# Nanobody variants against a bacterial Clp ATPase C-terminal domain

A phenylalanine on a β-strand is the only aromatic residue at the site considered here, a surface of helices, strands and loops on a bacterial Clp ATPase C-terminal domain-containing protein. All structures and effects on binding were computed, not measured.

Target sequence: MLKEQLREIGKIQVSMLAKRLEDKNMDLALSDAALDFLAEVGYDPVYGARPLKRAIQKELETKIAKAILRGEFHNGDTIFVDVELERLSFKKAG

Starting nanobody (VHH): QVQLVESGGGLVQPGGSLRLSCVDSRSLFIYGPQNWYRQAPGKERELVAALSSGRRTKYADSVKGRFTISRDNAKNTVYLQMRDLKPEDTAVYYCNLGAYSKNEDNPWGQGTQVTVSS

Here is the predicted structure of the unmutated complex.
């Protein structure tokens, strides 16, 4: 499967997550590296891109939900997702 | 470095329409909110339209109902569709990221000139 196809699927799934965050008046931004990271961890040689939705749930949705519960993000914030030390990082966007 | 390139401006009569395009022309891309701004001569740059990652839009009061911001993810392009243009809309239009990392520049491009002649 082409890298470009995986990235497009990832963008769609991320947009759906961003739409749900709108209920909390929050938004989401991903670096190119973060999108590639998700495409790589969500790809399987047998199942193709099927695990990508699950990977986004695990790597983004759950971690973002926990960060909000810990008080790291608030109403009006944009969450910027990047890659640091081979892990996703979550920070307030500038 | 992120570099967004604006295009689609021109000279139009009042009441006319234009569609502006915003494309990332370099290797680094941020998927996230993207905004359109404009700057008329002697004035400060102002926000015209904002687009969130979840497709929420916001508009300056002066353009509501006439301008529409949208995104084509397949082309990595953000559009500003302008209708019912007025002389007051004359400006250089810029796109820029609505959010970015503190460690990344978010430079302004050259913009695209829109001139609405009476």
């Amino acid at each position: 499967m082409l890298k470009e196809q995986l990235r497009e699927i990832g963008k769609i799934q991320v947009s759906m997550l961003a739409k749900r965050l709108e209920d909390k008046n929050m938004d989401l931004a991903l670096s190119d590296a973060a999108l590639d990271f998700l495409a790589e961890v969500g790809y399987d040689p047998v199942y193709g891109a099927r695990p990508l939705k699950r990977a986004i749930q695990k790597e983004l949705e759950t971690k973002i939900a926990k960060a909000i519960l810990r008080g790291e993000f608030h109403n009006g914030d944009t969450i910027f997702v990047d890659v640091e030390l081979e892990r996703l990082s979550f920070k307030k966007a500038g | 470095q992120v570099q967004l390139v604006e295009s689609g401006g021109g000279l139009v009569q009042p009441g006319g329409s234009l569609r502006l395009s915003c494309v990332d022309s370099r290797s680094l891309f941020i998927y996230g909110p993207q905004n359109w701004y404009r700057q008329a001569p002697g004035k400060e740059r102002e926000l015209v339209a904002a687009l969130s990652s979840g497709r929420r839009t916001k508009y300056a009061d002066s353009v509501k109902g006439r301008f529409t911001i949208s995104r084509d993810n397949a082309k990595n392009t953000v559009y500003l569709q302008m209708r019912d243009l007025k002389p007051e809309d004359t400006a250089v239009y810029y796109c820029n990221l609505g959010a970015y990392s503190k460690n990344e520049d978010n430079p302004w491009g050259q913009g695209t000139q829109v001139t609405v002649s009476s």

Numbering is sequential along each chain rather than by an antibody scheme. Each variant was made from the incumbent, the best design up to that point, and compared with it.

## Y100→D/S101→D

In CDR3, Y100 formed a backbone hydrogen bond with target G94, and S101 lay against target F80. The paired aspartates were predicted to impair binding, and the starting design was kept. No reliable pose emerged, perhaps because an aromatic surface offers little to compensate a carboxylate.

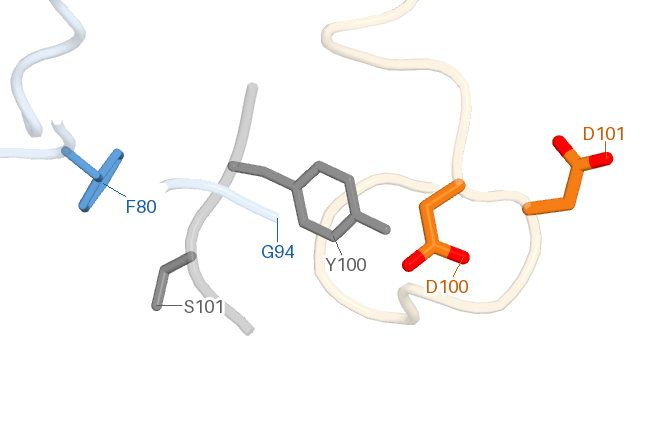
Y100→D/S101→D laid onto the earlier pose near target F80 and G94, with old side chains gray, new ones orange and target residues blue. Only one of the repeated predictions is pictured each time, with dashes for its possible hydrogen bonds; only those that persist from model to model count as bonds in the text.

## F29→M/G54→S/R55→H/R56→L

F29 in CDR1 and G54 in CDR2 only grazed the target. R55 sat near the like charge of target K19, while R56 hydrogen-bonded to target E22 and N25. This variant underperformed in silico and was dropped. Its placement was uncertain, although leucine's inability to make arginine's side-chain hydrogen bonds may have mattered.

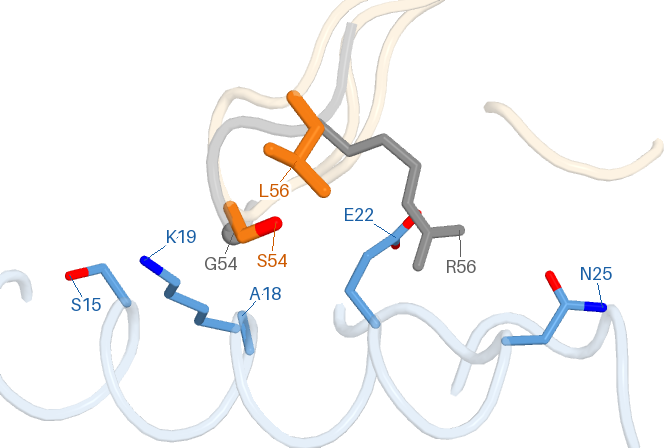
G54→S and R56→L beside target K19, E22 and N25.

## F29→Y/Y31→F/G32→P/S52→G

In CDR1, F29 and G32 skimmed the target's L28–L30 strand, while Y31 contacted target V14 and paired with the backbone of target L30. S52 in CDR2 hydrogen-bonded to target E22. The combination was predicted to improve binding greatly and became the incumbent.

Y29 now covered target A29, L30, S31 and F80, and F31 rested on the helix at target K11, V14 and S15. P32 and G52 made only marginal contact. Broader aromatic packing on strand and helix plausibly explained the gain, though no replacement was tested alone.

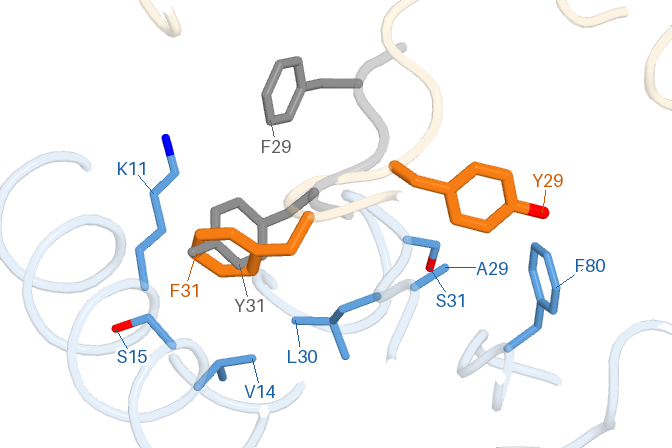
Y31→F and F29→Y with target K11, V14, S15, A29, L30, S31 and F80.

## L28→Y/Y29→K/R56→F/A99→S

Binder L28 paired with the backbone of target D32, and Y29 covered the strand and target F80. R56 bonded to target E22 and N25, and A99 brushed target T78. The replacements were computed to be highly unfavorable and were discarded. No dependable pose remained, possibly because both the aromatic packing and the arginine's polar contacts were removed.

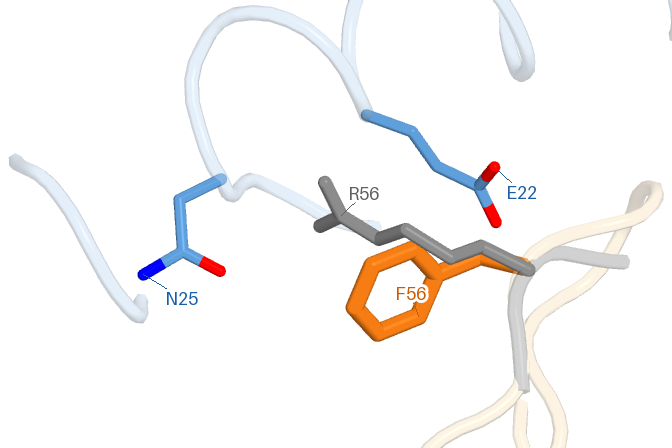
R56→F laid onto the earlier pose beside target E22 and N25.

## L28→Y/F31→L/P33→E/G54→W

Binder L28 bonded to target D32, F31 lay on the helix, and P33 contacted target D27 and T78. The backbone of G54 bonded to target E22. Expected to be a much weaker binder, this variant was set aside. It could not be placed with confidence. Glutamate near target D27 and tryptophan in place of glycine were both plausible liabilities.

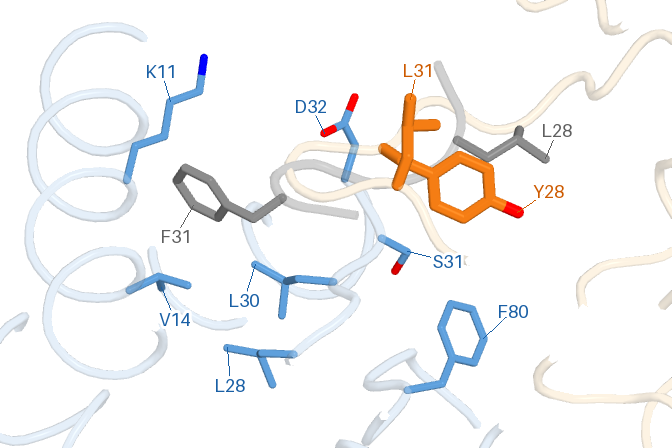
L28→Y and F31→L with target K11, V14, L30, D32 and F80.

## P33→L/G52→K/A99→Y/S101→Y

P33 rested on target D27 and T78, G52 and A99 made glancing contacts, and S101 bonded to the backbone of target G94. The set was predicted to be strongly deleterious, leaving the incumbent unchanged. The pose was unresolved. Every replacement added bulk, so crowding was a reasonable suspicion.

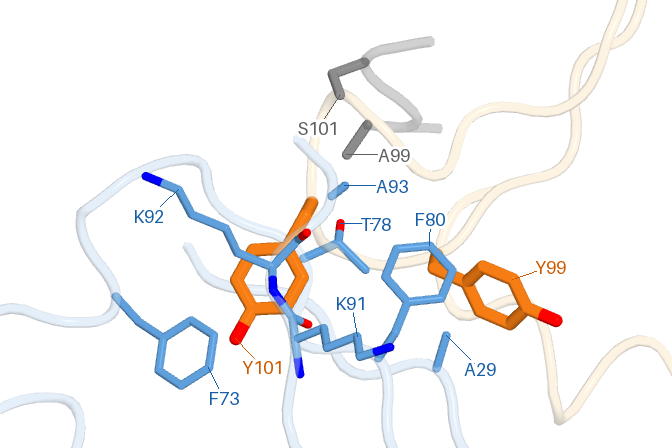
S101→Y and A99→Y laid onto the earlier pose near target T78, F80 and A93.

## G98→Y/K102→R

Neither of these CDR3 residues had a consistent target contact. The pair was computed to be unfavorable and was not retained. R102 reached target G94, whereas Y98 found no steady partner. These contacts did not account for the decline.

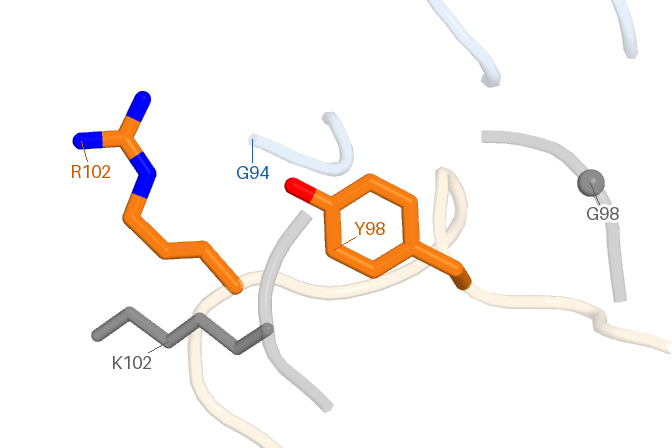
K102→R and G98→Y, with target G94.

## I30→F/S53→T

I30 packed against target K11 and L35 and paired with the backbone of target L30. S53 in CDR2 hydrogen-bonded to target E22, D27 and L28. The variant underperformed severely in silico and was rejected. No credible pose was found, suggesting that at least one of these closely engaged positions had little room for a larger side chain.

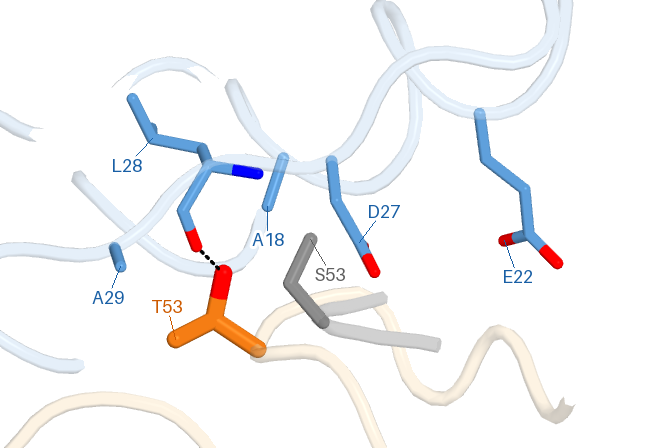
S53→T among target A18, E22, D27, L28 and A29.

## R55→G/Y100→P

R55 bonded to target E22 through its backbone, and Y100 now lay against target F80. This pair was predicted to be beneficial and was carried forward. G55 preserved the backbone bond, showing that it needed no arginine side chain, while P100 merely brushed target A93 and G94. With no contact gained, the cause was unclear, though altered loop geometry or less positive charge near target K19 may have helped.

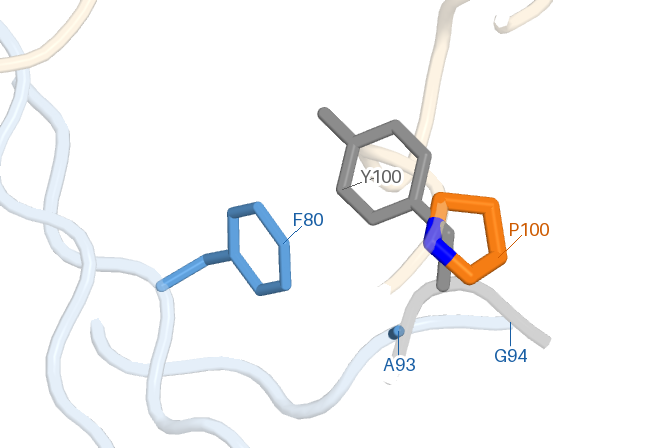
Y100→P near target F80, A93 and G94.

## L28→V/I30→L

Binder L28 paired with target D32. I30 paired with target L30 and packed against it and target K11, V14 and L35. Binding was predicted to be greatly impaired, so the incumbent stood. The backbone bonds survived, but the new leucine lost packing on target V14 and L30, and binder A99 left target T78. Isoleucine's β-branched shape may have fitted better, although the valine could also have contributed.

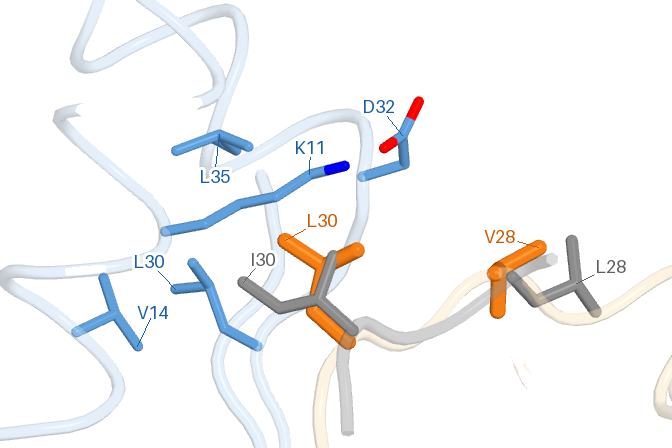
I30→L and L28→V with target K11, V14, L30, D32 and L35.

## P32→F/R56→K

P32 skimmed target L28 and A29. R56 packed on and hydrogen-bonded to target E22 and N25, and formed a salt bridge with target D27. The variant was expected to be a weaker binder and was not kept.

F32 gained packing on target A29, and binder F31 and S53 added backbone bonds. However, K56 retained only the backbone bond to target E22, and binder A99 lost target T78. Positive charge alone apparently did not reproduce the contacts of arginine's broad guanidinium group.

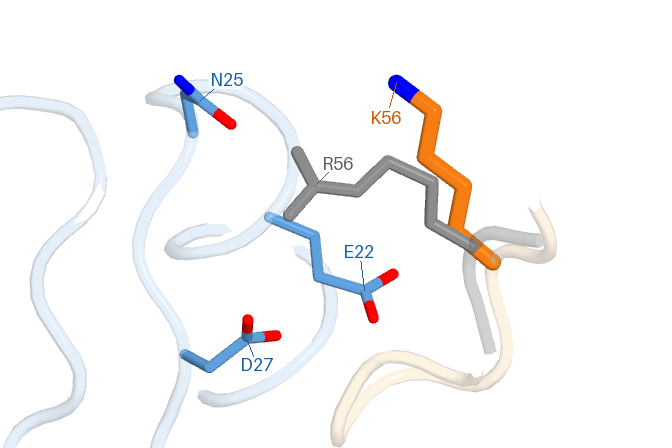
R56→K beside target E22, N25 and D27.

## S53→H/P100→D

S53 nestled against target D27 and L28, hydrogen-bonding to both, while P100 lightly touched target A93 and G94. These replacements were computed to be very unfavorable and were abandoned. The complex had no trustworthy pose. Histidine may have been too large for the serine's position, but the aspartate's effect could not be separated.

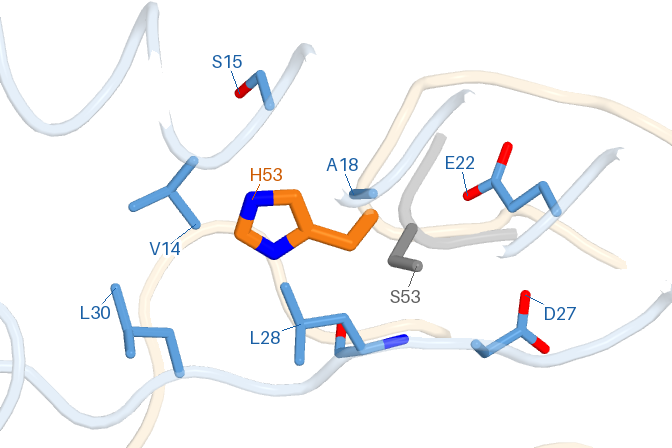
S53→H with target A18, E22, D27 and L28.

## Y29→F/I30→L

Y29 covered target A29, L30, S31 and F80, and I30 engaged target K11, V14, L30 and L35. The pair was predicted to be highly deleterious and was discarded. F29 shifted to target L35, the leucine lost target V14 and its backbone pairing with target L30, and binder A99 left target T78. Even chemically conservative replacements thus seemed able to unseat CDR1.

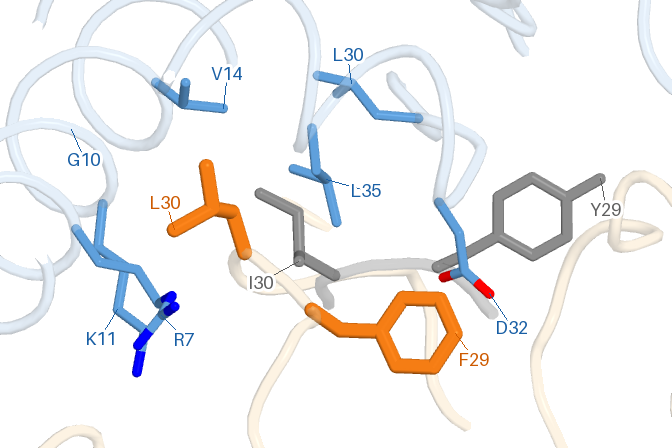
I30→L and Y29→F with target K11, V14, L30 and L35.

## L28→M/P33→E

Binder L28 held the backbone of target D32, and P33 packed on target D27 and T78. The incumbent far outperformed this variant in silico and was retained.

M28 took over the surface that Y29 had covered, binder S27 paired with target D32, and Y29 bonded to the backbone of target K11. E33 made a backbone bond to target D27 but lacked the proline's packing. CDR1 appeared to have slipped by one residue into a poorer register.

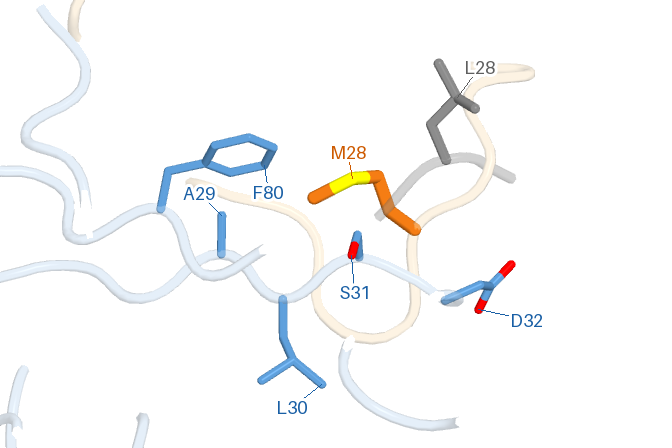
M28 of the L28→M replacement with target A29, L30, S31, D32 and F80.

## F31→L/S53→D/R56→Y/A99→H

F31 contacted target V14 and S15, S53 bonded to target D27 and L28, and R56 engaged target E22, N25 and D27. A99 rested on target T78 and F80. A far weaker binder was predicted, and the variant was dropped. Its pose was indeterminate. Adding a carboxylate and removing an arginine beside acidic target residues probably suited this patch poorly.

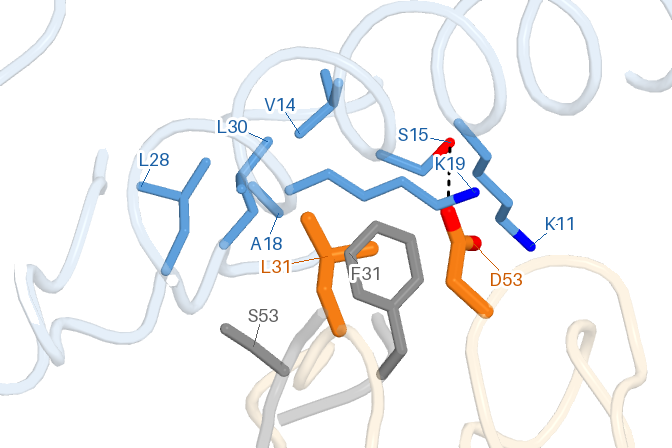
F31→L and S53→D near target V14, S15, A18 and L28.

## P32→A/S101→T

P32 grazed target L28 and A29, and S101 no longer had a persistent contact. The pair was predicted to improve binding and was adopted. A32 remained marginal, T101 packed on target F80, and binder Y29 gave up its packing on target L30. Threonine's extra methyl group may have suited the aromatic ring, although the alanine could also have mattered.

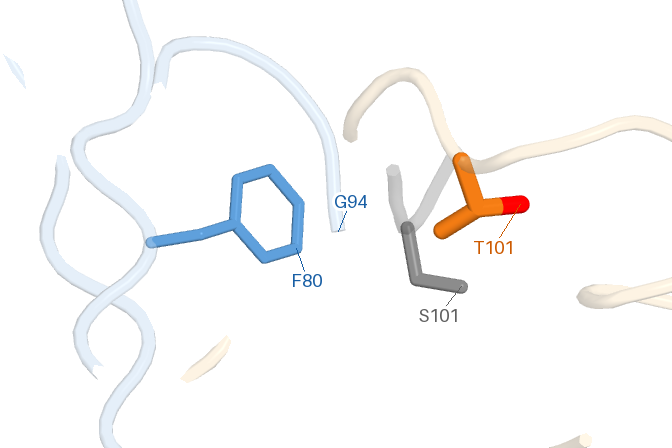
S101→T beside target F80 and G94.

## Final design

This last incumbent was the best overall, with a confidently modelled interface and much stronger predicted binding than the start. It carried F29→Y/Y31→F/G32→A/S52→G/R55→G/Y100→P/S101→T.

Final sequence: QVQLVESGGGLVQPGGSLRLSCVDSRSLYIFAPQNWYRQAPGKERELVAALGSGGRTKYADSVKGRFTISRDNAKNTVYLQMRDLKPEDTAVYYCNLGAPTKNEDNPWGQGTQVTVSS

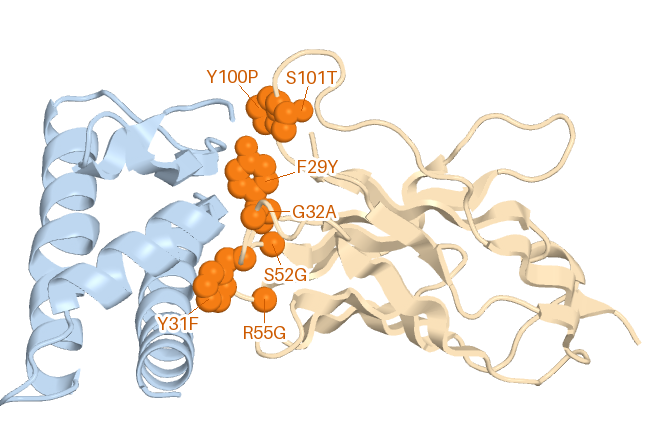
The final complex, with the target pale blue, the binder pale orange and side chains that differ from the start as orange spheres.

## What the target wants from a binder

The predictions favored a CDR1 held in register by backbone bonds from binder L28 and I30 to target D32 and L30. Its preferred side chains were tyrosine at 29 over the strand and target F80, isoleucine at 30 against target K11 and L35, phenylalanine at 31 on the helix, and proline at 33 against target D27 and T78.

At the polar patch of target E22, N25 and D27, they favored a small hydrogen-bonding serine at binder 53, glycines at 54 and 55 bonding through the backbone, and arginine at 56. Beside target F80, compact alanine at 99 and threonine at 101 fared best.

Variants with acidic residues at binder 33, 53, 100 or 101, added bulk at 52–54 or 99, or any replacement of I30 or R56 were all disfavored in the models. Because replacements always came in groups, these preferences remained inferences about individual positions.